# Reshaping a two-helix binder for VspR

The starting design is a 63-residue minibinder that lays two helices against VspR, a transcriptional regulator from Gammaproteobacteria. All structures and outcomes here are computer predictions, untested by experiment.

Target sequence: MSQKVNMNVFLHAILVIKQMDDFSVIEAKDALLREHAEFTDSTEARKFIYRQLLRGVDKGLLKRTDLVDDGIKNVLYSKTEKFFASTIVPMKRGDKQKKSSSPKIIKQAPKTINYKALLEKELMTYEIDLNASIEEANEYKRLSSRFPELKEKLQQHQLQTKNQSVQLLGKVHALQKLLGYTVTGYQPC

Starting binder: NSSSAEEQERQLKERLRRRLRMLKRRMKETLRRMAGSSKSARRRVRRRYNREIRWVEAILDTF

Co-folded model of the target and the binder:
């Protein structure tokens, strides 16, 4: 029997109605901005659809393909066998509100703290910051090549940004160790 | 100060190169120890090492 799977109404529009496959986050964001008046801010639309795509991957409906060419990441999302075997049911925000009215007011203590989810969120933040820091360092390198008279002025910025990249890499590594993403059986102990 | 910045940059680059060599060596040795493991298990290990290797290489490319 086909299984029913709930899906956010906007992700459903992208995957089922528009039949998009093998697409980037940017392509999904552009579709949202063009077709849905609820999305007016490009950055927020990208964050929203990215979270929905990750949930699709977690449910096994999508797979993520990371292509790294010349240090530039190209990430594509593709439909899986499970997607085609499932009956997709669009959901208007079950537990989620389109307009936030401060759900943070609910302050009952968690029964158990799920550190894994918190650490994964922090890991993602550090990885984004690390990529941005690497891009900044590359820009200073490009500017130094294009305008040799600026090379000395940019030297301190380049060093500072490279040190920042190494510091962020250390934070990424530490969180990967705590999350168990490092290789088992070869630890420095 | 310019001379100090150049030396700090050189030291940072060399630290990253040593780390890259160490990661590649550890990956090879770990995969050899896993000769009796499934191909999927060995592929998972290779992916985890390559994830960090790609970050180190990306930083080195900024030099």
């Amino acid at each position: 029997m086909s299984q029913k799977v709930n899906m956010n109404v906007f992700l459903h529009a992208i995957l089922v109605i528009k039949q998009m496959d093998d697409f980037s986050v940017i392509e999904a964001k552009d579709a949202l901005l063009r077709e849905h008046a609820e999305f007016t801010d490009s950055t927020e639309a990208r964050k929203f659809i990215y979270r929905q795509l990750l949930r699709g991957v977690d449910k096994g409906l999508l797979k993520r393909t990371d292509l790294v060419d010349d240090g530039i990441k190209n990430v594509l999302y593709s439909k899986t066998e499970k997607f085609f075997a499932s009956t997709i049911v669009p959901m208007k925000r079950g537990d989620k509100q389109k307009k936030s009215s401060s759900p943070k007011i609910i302050k009952q203590a968690p029964k158990t703290i799920n550190y894994k989810a918190l650490l994964e969120k922090e890991l993602m933040t550090y990885e984004i910051d690390l990529n941005a820091s690497i891009e900044e360092a590359n820009e200073y390198k490009r500017l130094s090549s294009r305008f040799p008279e600026l090379k000395e002025k940019l030297q301190q910025h380049q060093l500072q940004t490279k040190n920042q990249s190494v510091q962020l890499l250390g934070k990424v590594h530490a969180l990967q160790k705590l999350l168990g993403y490092t290789v088992t059986g070869y630890q420095p102990c | 100060n310019s001379s100090s910045a150049e030396e700090q940059e050189r030291q940072l680059k060399e630290r990253l190169r040593r780390r890259l060599r160490m990661l590649k060596r550890r990956m090879k040795e770990t995969l050899r120890r896993m000769a009796g493991s499934s191909k999927s298990a060995r592929r998972r290990v290779r992916r985890r090492y390559n994830r960090e290797i790609r970050w180190v290489e990306a930083i080195l490319d900024t030099f």

The binder's first helix runs along the target's Q155 to V166, with binder E9 forming a salt bridge to target K162. On the second helix, W55 and I59 gather around the target's I134 and L169, while R48 reaches the target loop at Y181. Each mutant is built on, and compared with, the current lead, the best design so far.

## 1. L12R/V45P

Does predicted binding rise after L12R/V45P? No, it falls sharply. In the first helix, L12 packs against the target's K162, N163 and V166, whereas arginine keeps only a hydrogen bond to N163, and the binder shifts. Proline at 45 still just grazes target V183, but may distort the second helix. Either replacement could be responsible.

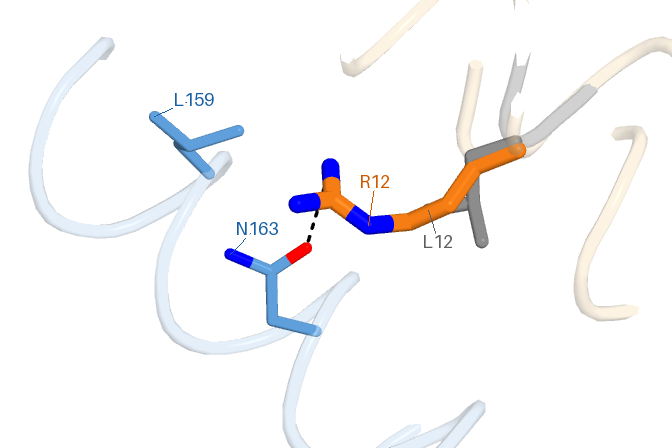
L12R near the target's L159 and N163, with the old side chain gray, the new one orange and target residues blue. Only one of the repeated predictions is pictured each time, with dashes for its possible hydrogen bonds; only those that persist from model to model count as bonds in the text.

## 2. R44M/R47M

What does R44M/R47M do to predicted target engagement? It probably strengthens it. Neither second-helix position has a steady target contact before or after, so direct contacts do not explain the gain. The binder does shift, perhaps helped by shedding positive charge. This mutant becomes the current lead.

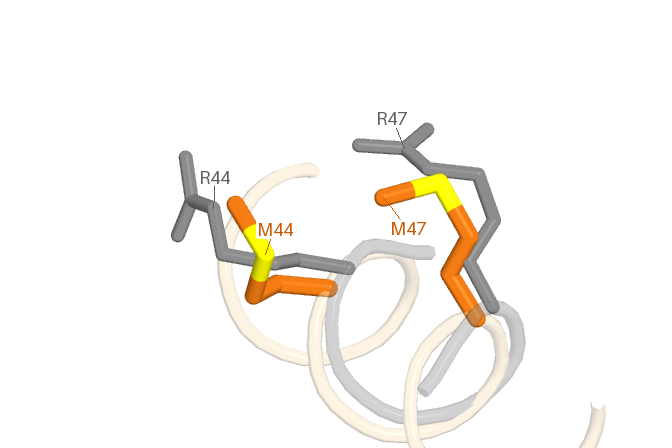
R44M/R47M, with no target residue close enough to be drawn.

## 3. L12M/R48N/W55F

Is modelled binding worse or better with L12M/R48N/W55F? Neither; it is about the same. M12 preserves leucine's contacts. N48 stays against target Y181 but loses V183 and the hydrogen bond to G180's backbone. The smaller F55 ring keeps the target's E127, L130 and N131 but gives up I134 and L169. As the binder shifts, new contacts, including binder Y49 with target T182, may compensate. The current lead stays.

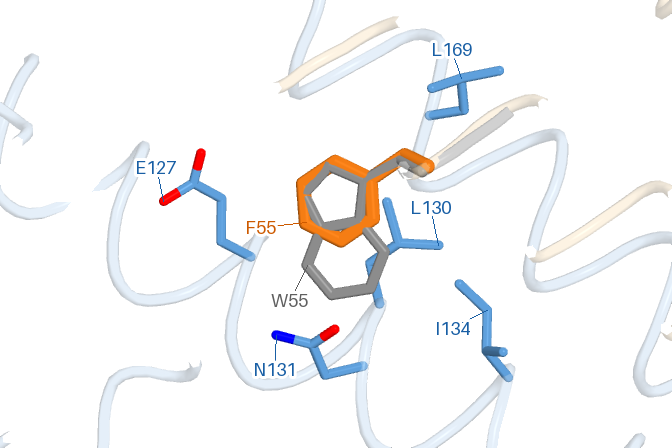
W55F among the target's E127, L130, N131, I134 and L169.

## 4. R15F/V56L

Would you agree that R15F/V56L improves on the current lead? Disagree; it is predicted to bind worse. On the first helix, phenylalanine loses R15's faint contact with target V166. On the second, leucine packs against target L169, which valine only brushes. The binder shifts, and these contacts leave the decline unexplained. Both replacements are dropped.

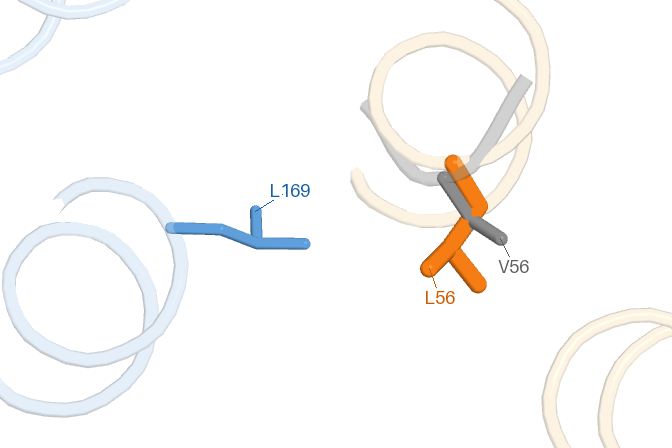
V56L beside the target's L169.

## 5. S2N/E6P/L12M

Does S2N/E6P/L12M loosen the binder's hold? No, the predicted hold is essentially unaffected. Positions 2 and 6, at the start of the first helix, are marginal to the interface: N2 loses a slight contact and P6 still skims target Q155. Methionine again reproduces L12's packing, as suits a flexible hydrophobic side chain. Nothing is carried forward.

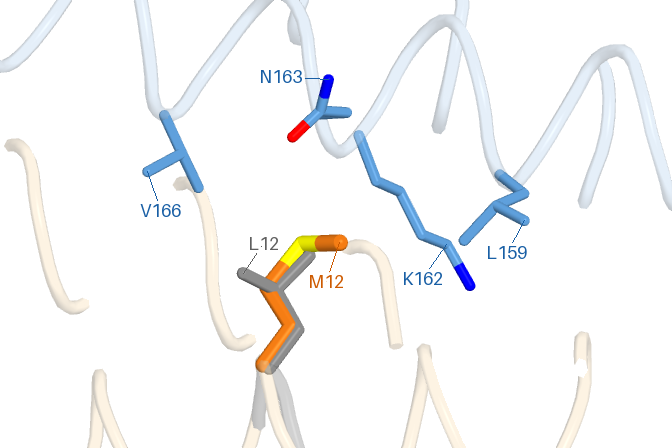
L12M against the target's L159, K162, N163 and V166.

## 6. Q8M/V45I/F63H

Does computed binding rise after Q8M/V45I/F63H? No, it drops steeply. In the current lead, Q8 rests on target L159, V45 on target V183 and Y186, and the terminal F63 on target K162. The mutant has no reliable placement, so its contacts cannot be read. More polar histidine may suit lysine's hydrocarbon stem poorly, but all three replacements remain suspects.

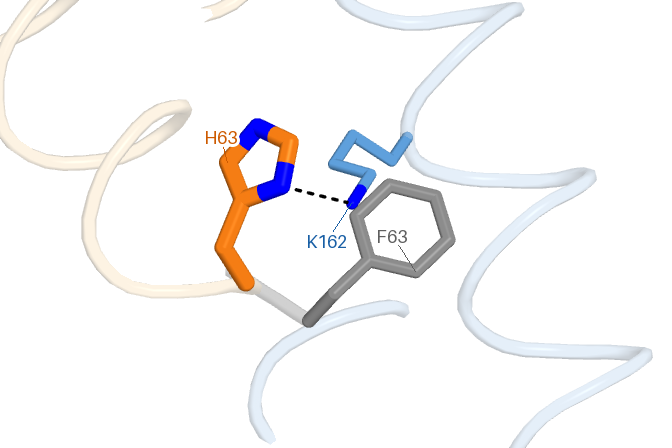
F63H near the target's K162.

## 7. L12N/L16Y/M34W

What should we expect of L12N/L16Y/M34W? Probably much weaker engagement. Both leucines cover target V166, and M34, farther along the first helix, rests on target Y186. No trustworthy bound arrangement emerges for the mutant. Polar asparagine may cover that surface poorly, or the added rings may crowd the interface.

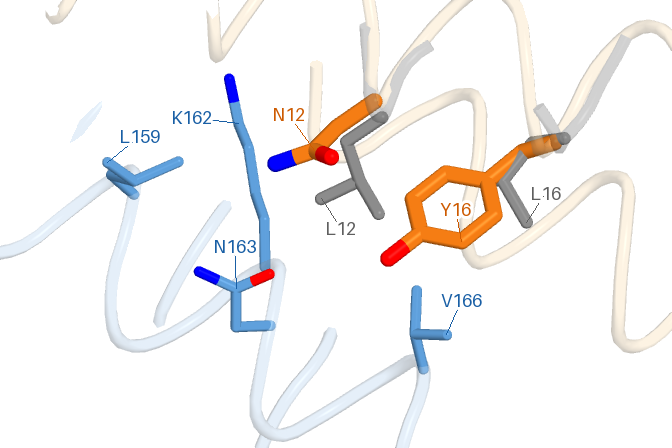
L16Y and L12N laid onto the earlier pose, near the target's L159, K162, N163 and V166.

## 8. R48L/E52F/F63Y

Is binding worse or better with R48L/E52F/F63Y? Far worse, by prediction, with no dependable docking position. Leucine cannot make R48's hydrogen bond to the backbone of target G180. Phenylalanine puts a rigid ring where E52, on the second helix, only brushes the target's H173, Q176 and T182. Tyrosine adds a hydroxyl to the ring that lay on target K162. Their effects cannot be separated.

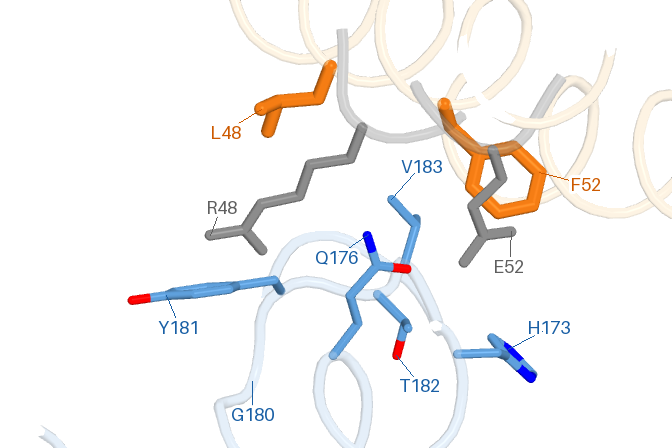
R48L/E52F laid onto the earlier pose, near the target's H173, Q176 and G180 to V183.

## 9. L12I/R48N/E52M

Would you agree that L12I/R48N/E52M outdoes the current lead? Agree; it is expected to bind better. Unlike glutamate, M52 packs against the target's L169, H173 and Q176, plausibly because an uncharged, flexible chain fits there. N48 hydrogen-bonds to the backbone of target Y181 in place of G180, while I12 makes lighter contact than leucine. Since R48N also appears in a neutral mutant, E52M is a tempting explanation, though it is not isolated. All three enter the current lead.

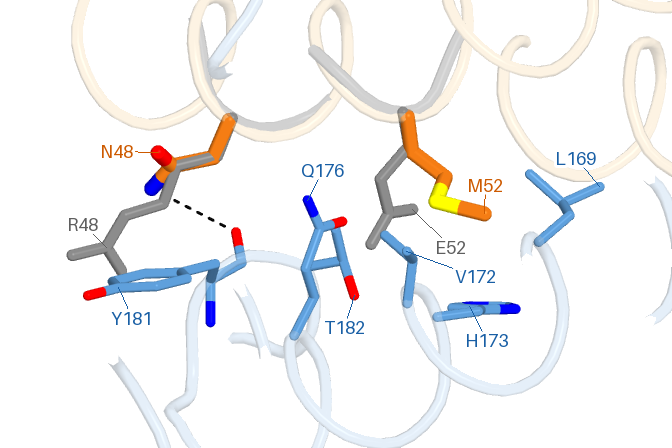
R48N/E52M beside the target's L169, V172, H173, Q176, Y181 and T182.

## 10. L16F/F63L

Does L16F/F63L weaken the binder's grip? Yes, the predicted grip is greatly reduced, and the binder's placement becomes uncertain. L16 sits on target V166 and F63 on target K162. Both replacements remain hydrophobic, so shape may matter: a ring could be too bulky at 16, or leucine too small at 63.

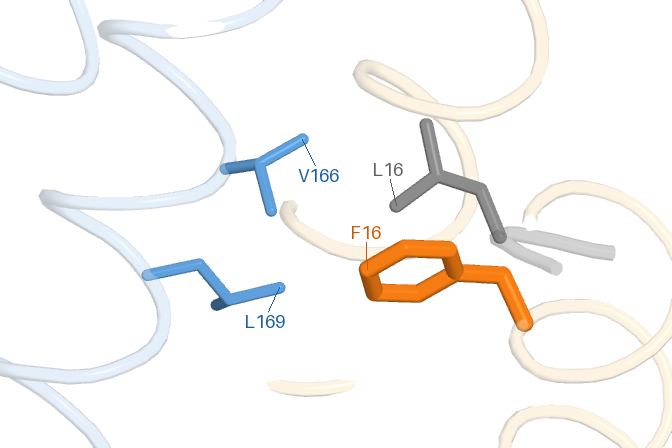
L16F near the target's V166 and L169.

## 11. A5I/W55Y

Does modelled binding rise after A5I/W55Y? Yes, it rises. Early in the first helix, isoleucine extends alanine's contact with target Q155 to Q156 and L159. Y55 gives up tryptophan's packing on target I134, but stays against the target's E127 and L130 and hydrogen-bonds to E127 and N131. A hydroxyl-bearing ring appears well matched to this partly polar patch. The pair shares the credit and joins the current lead.

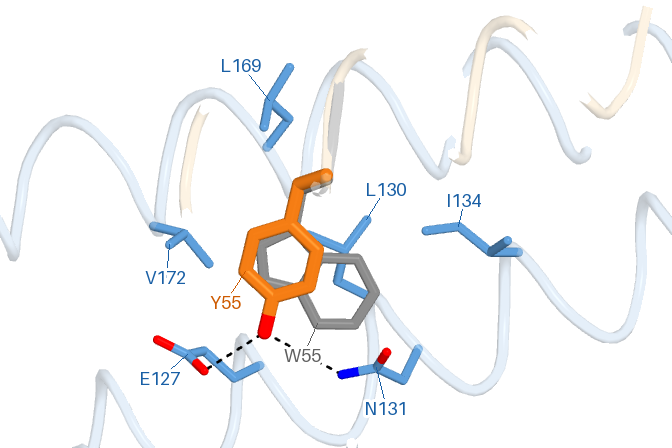
W55Y among the target's E127, L130, N131, I134, L169 and V172.

## 12. L23M/M34E

What follows from L23M/M34E? Probably no real change in engagement. On the first helix, M23 packs against target H173, which leucine only grazes. E34 hydrogen-bonds to target T184, where M34 now has no steady partner. However, binder R51 and R54 lose hydrogen bonds to the target's backbone, possibly cancelling these gains. The current lead stands.

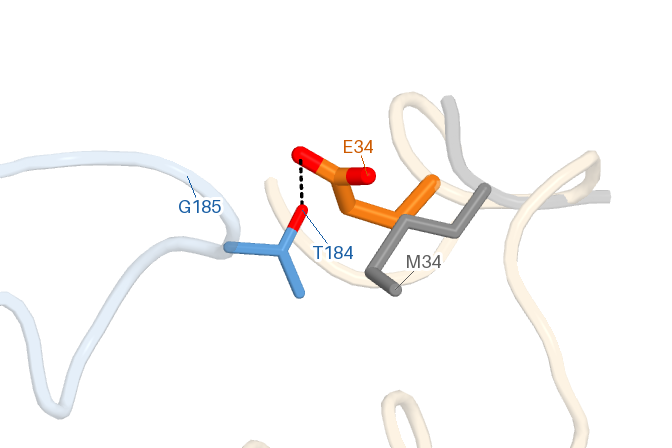
M34E beside the target's T184 and G185.

## 13. S2N/Y55A

Is predicted binding worse or better with S2N/Y55A? Much worse. Position 2 skims target Q155 either way. Alanine removes Y55's hydrogen bonds to the target's E127 and N131 and leaves only faint contacts. Because S2N is tolerated in an earlier mutant, losing the ring is the likelier cause.

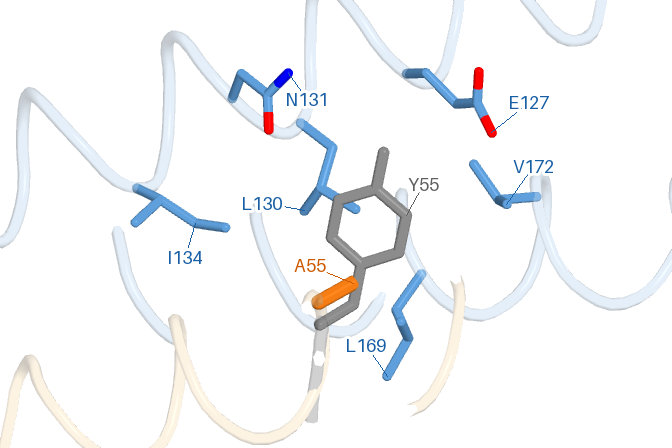
Y55A among the target's E127, L130, N131, I134, L169 and V172.

## 14. L16K/E57R

Would you agree that L16K/E57R beats the current lead? Disagree; its computed binding is far weaker. K16 still lies on target V166, but brings a charge to a hydrophobic contact. Position 57, on the second helix, has no steady partner either way. Elsewhere, binder R43 and M47 lose packing on target F84, perhaps because the added positive charge unsettles the fit.

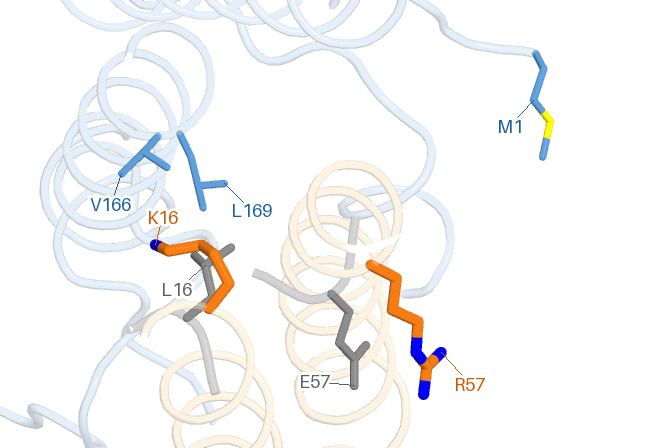
L16K/E57R with the target's M1, V166 and L169.

## 15. I12Y/R43T

Does I12Y/R43T reduce the binder's hold? Yes, the predicted hold is much reduced. Y12 adds packing on the target's L159 and N163 and a hydrogen bond to N163. But short, neutral T43, on the second helix, loses arginine's salt bridge to target E81 and its packing on F84. Binder M47 also leaves the target's F83 and F84. Losing this patch may outweigh tyrosine's contacts, though the ring's bulk could also contribute.

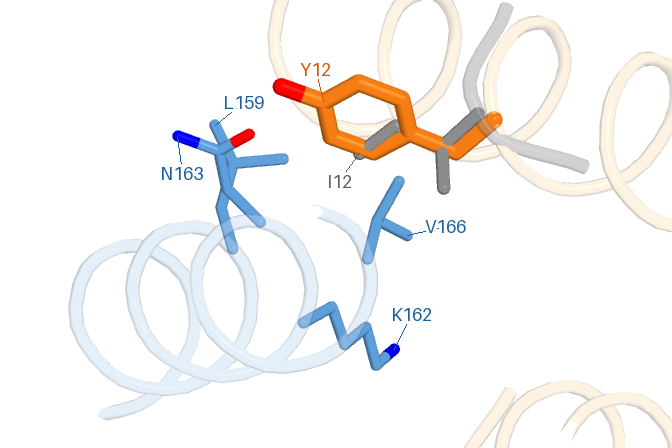
I12Y beside the target's L159, K162, N163 and V166.

## What the target asks of a binder

The best design is the mutant from trial 11, carrying A5I/L12I/R44M/R47M/R48N/E52M/W55Y. It is predicted to bind far better than the start, with a confidently modelled interface.

Final binder: NSSSIEEQERQIKERLRRRLRMLKRRMKETLRRMAGSSKSARRMVRMNYNRMIRYVEAILDTF

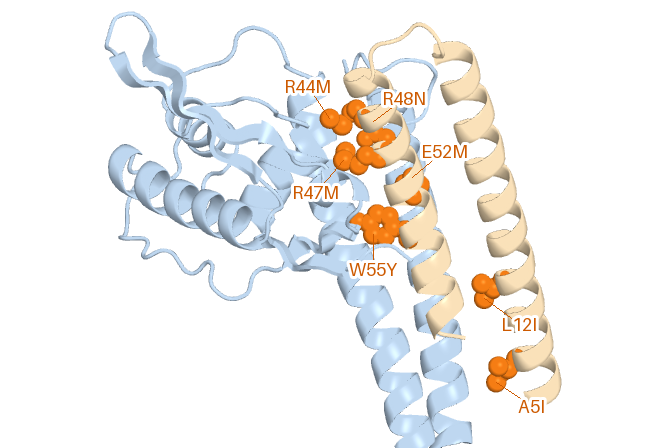
The final complex, with the target pale blue, the binder pale orange and changed side chains as orange spheres.

On the binder's first helix, the predictions favor isoleucine at 5 against target Q155 to L159, a medium-sized hydrophobic residue at 12, and leucine at 16 over target V166. Binder E9 and the terminal F63 both engage target K162.

On the second helix, they favor an aromatic at 55, with tyrosine able to hydrogen-bond to the target's E127 and N131. Hydrophobic M52, V56 and I59 surround target L169, and position 48 suits a hydrogen-bond donor facing the Y181 loop. Binder R43 and R51 pair with target E81 and E127, respectively. In the final model, M44 packs on the target's Q19 and Y186, and M47 on its F83 and F84.

The predictions discourage rings or charge at binder position 16, polar or bulky residues at 12, shrinking 43 or 55 to a small side chain, and replacing F63. Each of these warnings rests on replacements made in combination, so none is established alone.